The target is a 4Fe-4S ferredoxin-type domain-containing protein from the TACK group.

Target sequence: MEIWVVTFQSGKHLKLTFDASKCLGCRACQIACATQLFSSLNLRESGIRVNGLPFNSNASFCKQCREPACMDHCDLNAIYLSGGVVMIDYDSCAGCKVCVKACPYDAMFWHEEKNLPIKCNLCNGNPRCVEVCPTHALEVEEEW

Starting antibody Fv, with heavy (H:) and light (L:) chains each numbered sequentially: VH: QVQLQESGPGLVAPSQSLSITCTVSGFPLSIYVVNWVRQPPGKGLEWLGMIALEETTTYNSALKSRLSISKDNSKSQVFLKMNSLHTDDTARYYCARSVQRLMAYWGQGTTLTVSS VL: DIVLTQSPASLSASVGETVTITCRASGNINNYLAWYQQKQGKSPQLLVYSASNLVDGVPSRFSGSGSGTQYSLKINSLQPEDFGSYYCQHYYNSTRTFGGGTKLEIK

A model of the two together, with the target as the first chain:
Amino acid sequence: MEIWVVTFQSGKHLKLTFDASKCLGCRACQIACATQLFSSLNLRESGIRVNGLPFNSNASFCKQCREPACMDHCDLNAIYLSGGVVMIDYDSCAGCKVCVKACPYDAMFWHEEKNLPIKCNLCNGNPRCVEVCPTHALEVEEEW
Amino acid sequence: QVQLQESGPGLVAPSQSLSITCTVSGFPLSIYVVNWVRQPPGKGLEWLGMIALEETTTYNSALKSRLSISKDNSKSQVFLKMNSLHTDDTARYYCARSVQRLMAYWGQGTTLTVSS
Amino acid sequence: DIVLTQSPASLSASVGETVTITCRASGNINNYLAWYQQKQGKSPQLLVYSASNLVDGVPSRFSGSGSGTQYSLKINSLQPEDFGSYYCQHYYNSTRTFGGGTKLEIK
């Protein structure tokens, strides 16, 4: 009788969803994210990237994987889990960029000036991008 | 469902070369790390090395001169090669996939005997 | 290279006893230490990660502790299914060195 399973992140976790048919292309989500992550209005410091035309856009953002490949490839252990959210310790990061290549969703971005990775961290459970989206193209979903 | 299965020659003569294949399923080999570990009869686990993104490899320094790890992402296979076999290379050989840098999924292992 | 020294190498205990296995690292590994269980004839299974976090489904009678260079695995109230071998392993850097193992046998 074997009760041990190979999972570290069982149970509920939060993730973002995006409905392109509702997206105006206004980029308010990117501004809100950059403010939260870097106290910045620079859209390139955002962990969510919206591209394309209004009502036919796409959005790239971290999927908060249960088995994060980015974490597997970080030799300095700068990527860690906190409350089911994949987090980055910038003090430990050496700027090798391997995590950018490891993300299967292309949702780990690179800051060229600061030499550090950028990703969505769900704003510690209260995503500001959802809050500012005027058409509710972005929502938070619980996944069990 | 993540699965790993090792297959190898079973018996090899000393001074020859070993090739063991780990066939994987249930995950994309191109972005996950696979480790090789061996266990001589009645002895402990010995990490041999791993292969990661873009075929980047890291090896146990004591065995590095004799080891080569490679993979074929399209075939979902990882290969362990070892040169100049000795009788003390007799062991059960495992492949294991990492989760969070930990060996979370293991194959059943395959036994290699080095004997004349 | 970081070397893990595990002790004792073997241990005999009875069902119901509490045992402690230790793992000492040759350098600071900042709690990047795992414990594995290997039952006779089976592949190893991950029990503990980050020194003290149990993998989901591992019985609460297992506990990991330690920091820096000194780490322990404690098994309270041993059950028959707990006998086997135990290994510590670090993942502090790009290598994944195992300790020498502890064989836990029924007395």

Every structure here is computed, and each edit's effect is inferred from those predictions rather than measured.

## H:Tyr105→Phe

In the starting design, our first reference, H:Tyr105 of CDR-H3 packs against target Glu67 and hydrogen-bonds to it and to the Val6 backbone. Is the ring enough without its hydroxyl?

Predicted binding is far weaker, and the variant has no reliable pose. Phenylalanine cannot make side-chain hydrogen bonds, which suggests that they matter here.

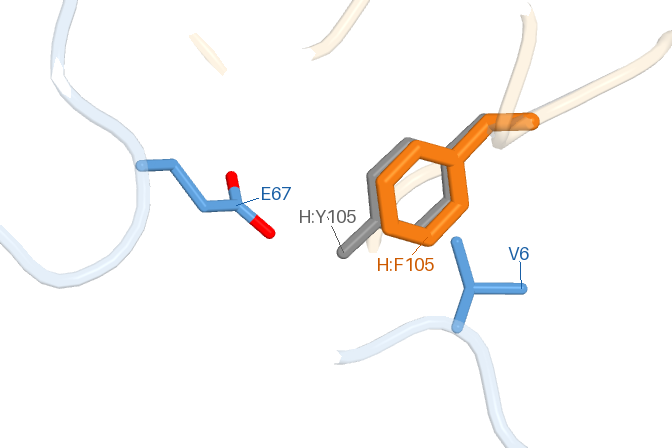
H:Tyr105→Phe overlaid on the reference pose near Val6 and Glu67, with the old side chain gray, the new one orange and target residues blue. Throughout, dashed lines are the polar contacts of just the one model drawn; only those that persist from model to model count as bonds in the text.

## H:Val33→Asn/H:Leu53→Gln

H:Val33 in CDR-H1 rests on target Asp72 and His73. H:Leu53 in CDR-H2 lies against His73, Lys101 and Ala102, its backbone hydrogen-bonded to His73. How do two amides fare on this helical surface?

The variant is expected to be a much weaker binder, with no dependable placement. Burying polar groups may be costly here, though neither edit can be singled out.

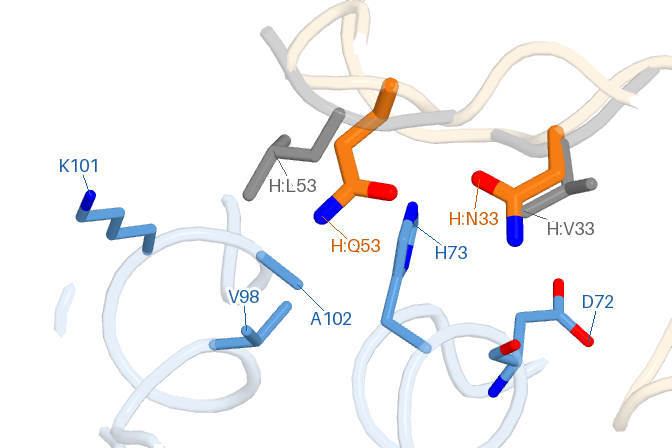
H:Val33→Asn/H:Leu53→Gln on the reference pose, with Asp72, His73, Val98, Lys101 and Ala102.

## H:Ser98→Thr

H:Ser98 in CDR-H3 only grazes target Asp72. What does one more methyl group do?

It makes a better predicted binder, which becomes the reference. H:Thr98 hydrogen-bonds to Asp72, perhaps because branching holds its hydroxyl in a useful orientation.

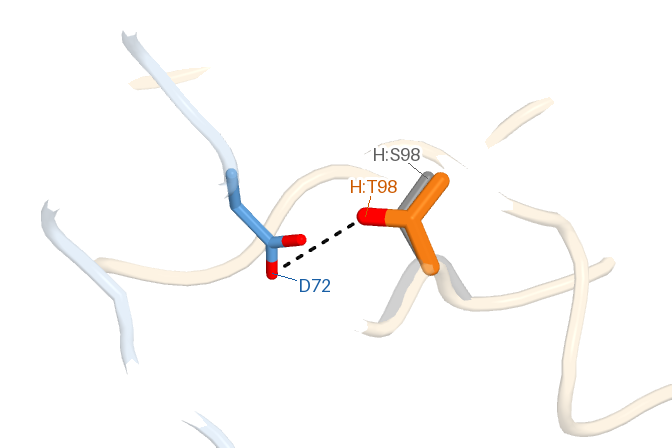
H:Ser98→Thr beside Asp72.

## H:Leu53→Glu/H:Gln100→Ile

H:Leu53 sits on target His73, Lys101 and Ala102. H:Gln100 in CDR-H3 lies against Phe8, Met71 and Leu81, with a backbone hydrogen bond to Asp72. What if one gains a charge and the other turns hydrophobic?

Predicted binding is much weaker, and the pose is uncertain. A buried carboxylate or an ill-fitting branch could each be responsible.

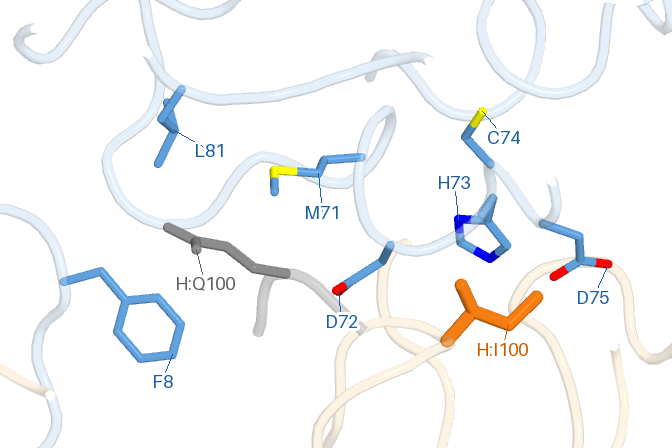
H:Gln100→Ile on the reference pose, near Phe8, Met71, Asp72 and Leu81.

## H:Ile31→Phe

H:Ile31 in CDR-H1 packs against target Pro104. Aromatic rings often pair with proline, so what happens with one here?

This is a far poorer predicted binder, lacking a trustworthy pose. The ring may be too bulky for the space isoleucine fills.

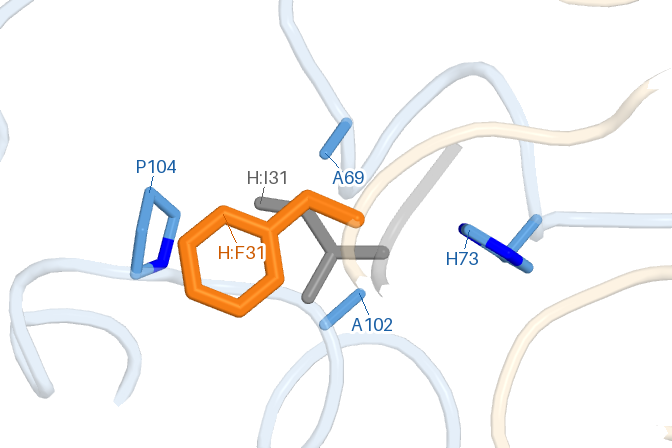
H:Ile31→Phe on the reference pose, with Ala69, His73, Ala102 and Pro104.

## H:Glu54→Phe

H:Glu54 in CDR-H2 forms a salt bridge with target Lys101. Can an aromatic face partner the lysine instead?

The variant is expected to be a far weaker binder, and its position is unresolved. The lost charge pair is the likeliest cause.

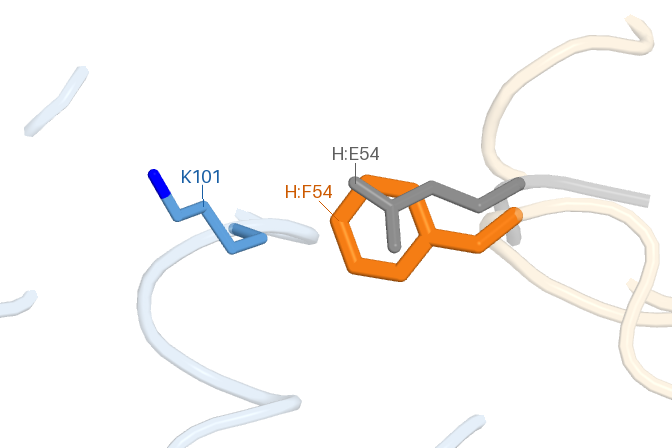
H:Glu54→Phe beside Lys101.

## H:Tyr105→Gln

H:Tyr105 still packs against target Glu67 and hydrogen-bonds to it. Can a polar side chain with no ring do that job?

Predicted binding is again far weaker, with no clear pose. Together with the phenylalanine variant, this suggests that the site needs both the hydroxyl and the ring that positions it.

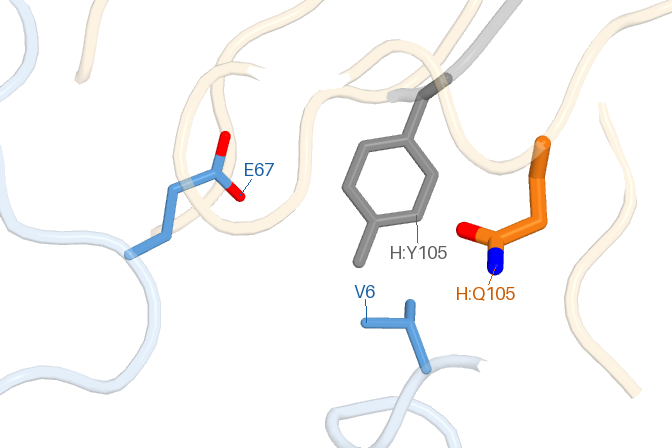
H:Tyr105→Gln near Val6 and Glu67.

## H:Val99→Asn

H:Val99 in CDR-H3 touches target Phe8 and Glu67, one nonpolar and one charged. How does a small amide suit that pair?

The variant is expected to be a stronger binder and takes over as the reference. H:Asn99 touches the same two residues. Elsewhere, H:Arg101 gains packing on target Met71 but loses its hydrogen bond to the Asp75 backbone, and L:Asp56 loses one to target Thr7. These shifts do not clearly explain the gain.

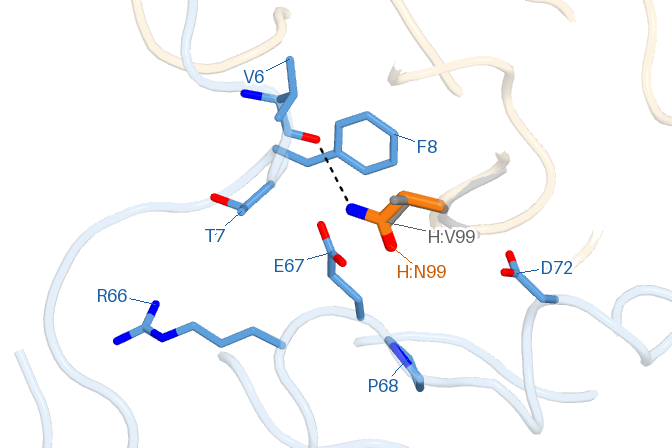
H:Val99→Asn among target residues including Phe8, Arg66, Glu67 and Asp72.

## H:Tyr32→His

H:Tyr32 in CDR-H1 packs against target Glu67 and Ala69 and hydrogen-bonds to the Glu67 backbone. Does a smaller polar ring serve?

The result is a much poorer predicted binder that cannot be placed reliably. Histidine probably falls short of the contacts tyrosine makes.

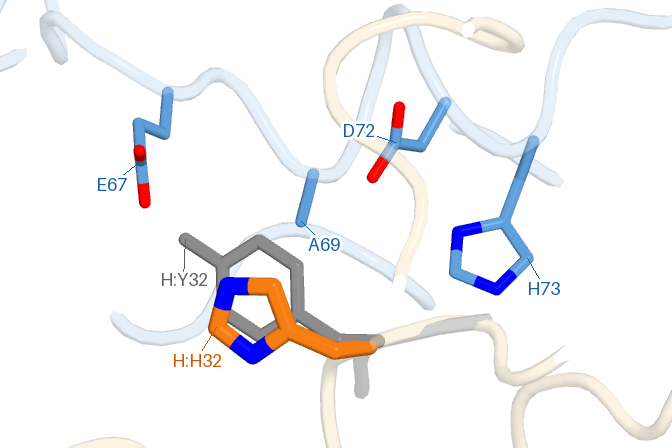
H:Tyr32→His on the reference pose, with Glu67, Ala69, Asp72 and His73.

## H:Gln100→Val

H:Gln100 reaches target Phe8, Met71 and Leu81 while its backbone bonds to Asp72. With three hydrophobic neighbors, how does valine fare?

Predicted binding is far weaker, and no convincing pose emerges. Valine, like the earlier isoleucine, branches close to the backbone, so glutamine's reach and flexibility may count for more than hydrophobicity.

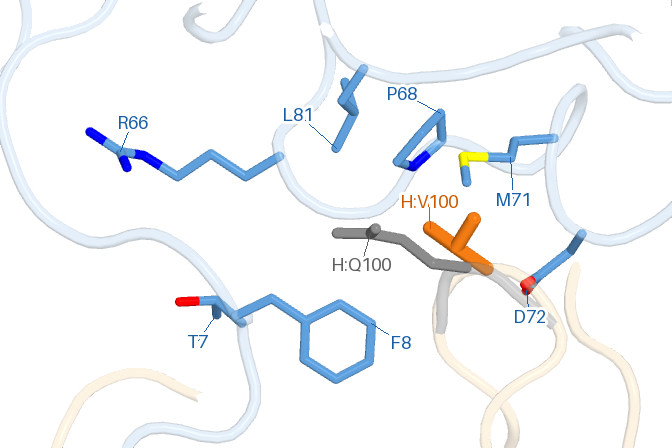
H:Gln100→Val on the reference pose, near Phe8, Met71, Asp72 and Leu81.

## H:Tyr32→His/H:Ala104→Ile

H:Tyr32 holds its contacts with target Glu67 and Ala69, while H:Ala104 in CDR-H3 merely brushes Val6 and Phe8. What happens when the histidine comes with a larger residue at H:104?

This pair makes a better predicted binder, and both edits enter the reference. H:His32 hardly touches Glu67 and His73, but H:Ile104 packs against target Val5 and Phe8. L:Glu81 loses contact with target Met1. Since histidine alone is so unfavorable, the isoleucine accounts for the turnaround, probably through its added hydrophobic packing. Isoleucine alongside H:Tyr32 is untested.

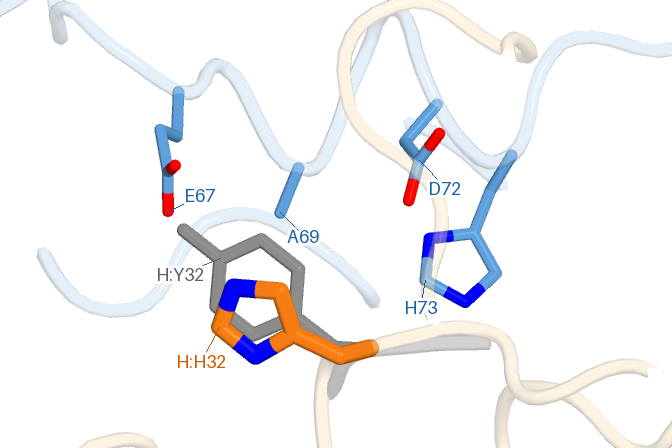
H:Tyr32→His with Glu67, Ala69, Asp72 and His73.

## H:Arg97→Gln

H:Arg97, at the base of CDR-H3, forms a salt bridge with target Glu67. Can a neutral hydrogen-bond donor stand in?

The variant is expected to be a weaker binder. H:Gln97 makes no lasting contact with the target, presumably for want of arginine's charge and length.

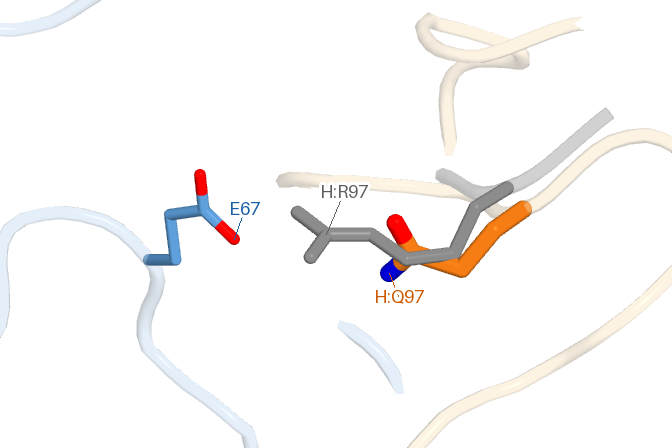
H:Arg97→Gln beside Glu67.

## H:Asn99→Thr/L:Tyr32→Asn

H:Asn99 lies against target Phe8 and Glu67. L:Tyr32 in CDR-L1 packs on target Asn77 and hydrogen-bonds to its backbone. What follows from making both smaller?

Predicted binding is much weaker, and the docking is uncertain. Threonine resembles the valine already tolerated at H:99, which casts suspicion on the lost tyrosine, but neither edit is tested alone.

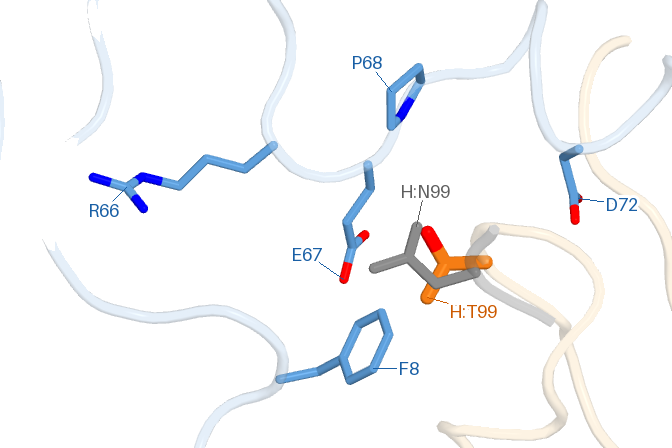
H:Asn99→Thr with Phe8, Arg66, Glu67, Pro68 and Asp72.

## H:Arg101→Lys

H:Arg101 in CDR-H3 packs against target Met71, Asp72, Cys74, Asp75 and Asn77. It forms a salt bridge with Asp75 and hydrogen-bonds to Asn77 and the Cys74 backbone, while its own backbone bonds to Asp72. Is another positive residue equivalent?

Lysine gives a poorer predicted binder. It keeps those hydrogen bonds and adds one to the Asp75 backbone, but loses the salt bridge and packs only on Asp72. Arginine's broad, flat guanidinium group seems able to engage more of this loop at once.

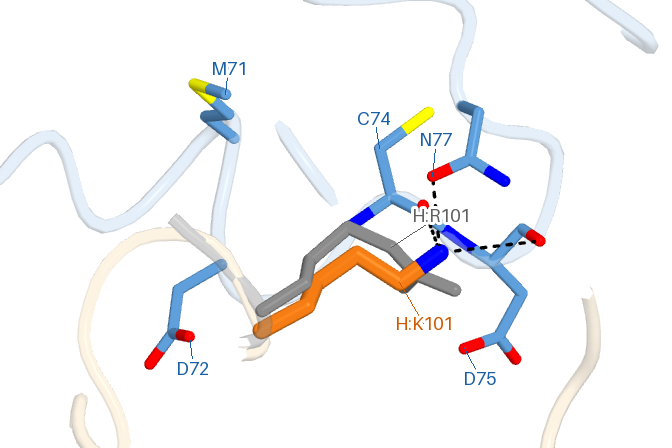
H:Arg101→Lys with Met71, Asp72, Cys74, Asp75 and Asn77.

## H:Arg97→His/L:Val55→Met

H:Arg97 pairs with target Glu67, and L:Val55 in CDR-L2 packs against target Phe8. How does the interface take a shorter residue at the first site and a longer one at the second?

The variant is expected to be a far weaker binder, with no settled pose. Histidine, mostly uncharged, probably forfeits the salt bridge as glutamine does. Methionine may also crowd Phe8, but the two effects cannot be separated.

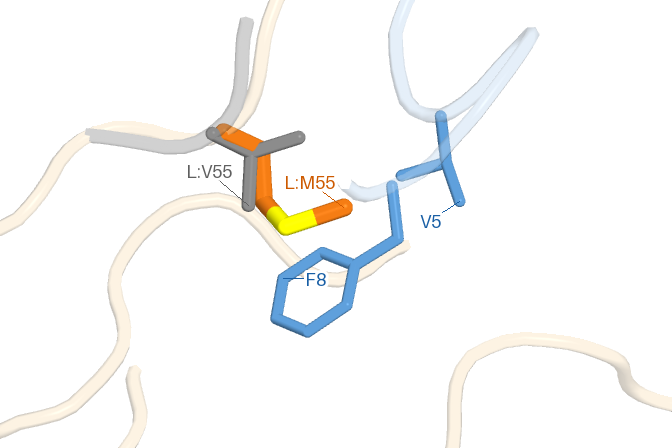
L:Val55→Met on the reference pose, near Val5 and Phe8.

## What the target wants

The best design carries H:Tyr32→His/H:Ser98→Thr/H:Val99→Asn/H:Ala104→Ile. It is a far better predicted binder than the start, and its interface is modelled with confidence.

Final sequences: VH: QVQLQESGPGLVAPSQSLSITCTVSGFPLSIHVVNWVRQPPGKGLEWLGMIALEETTTYNSALKSRLSISKDNSKSQVFLKMNSLHTDDTARYYCARTNQRLMIYWGQGTTLTVSS VL: DIVLTQSPASLSASVGETVTITCRASGNINNYLAWYQQKQGKSPQLLVYSASNLVDGVPSRFSGSGSGTQYSLKINSLQPEDFGSYYCQHYYNSTRTFGGGTKLEIK

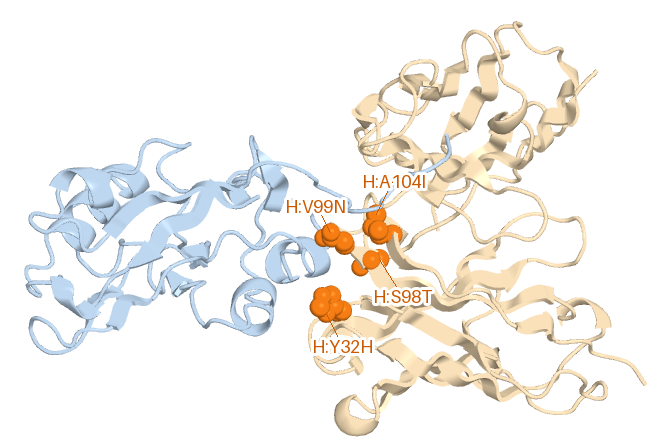
The final complex, with the target pale blue, the binder pale orange and the side chains that differ from the start as orange spheres.

The predictions favor an interface built around CDR-H3, with charges matched to the target's: H:Arg97 for Glu67, H:Arg101 for Asp75 and H:Glu54 for Lys101. They also favor well-placed hydroxyls, H:Tyr105 for Glu67 and H:Thr98 for Asp72.

Target Phe8 is the hydrophobic hub, surrounded by H:Asn99, H:Gln100, H:Leu102, H:Ile104, L:Leu46, L:Tyr49 and L:Val55. Here the predictions prefer a sizable aliphatic residue at H:104, a small amide at H:99 and a long, flexible side chain at H:100. H:Ile31 suits target Pro104. H:Val33 and H:Leu53 against target His73, and L:Tyr32 against Asn77, look worth keeping, though they are only changed in paired edits.

The predictions argue against neutralizing a salt bridge, trading H:Arg101 for lysine, or taking the ring or hydroxyl from H:Tyr105. They also disfavor phenylalanine at H:31, a short branched residue at H:100, and histidine at H:32 without isoleucine at H:104.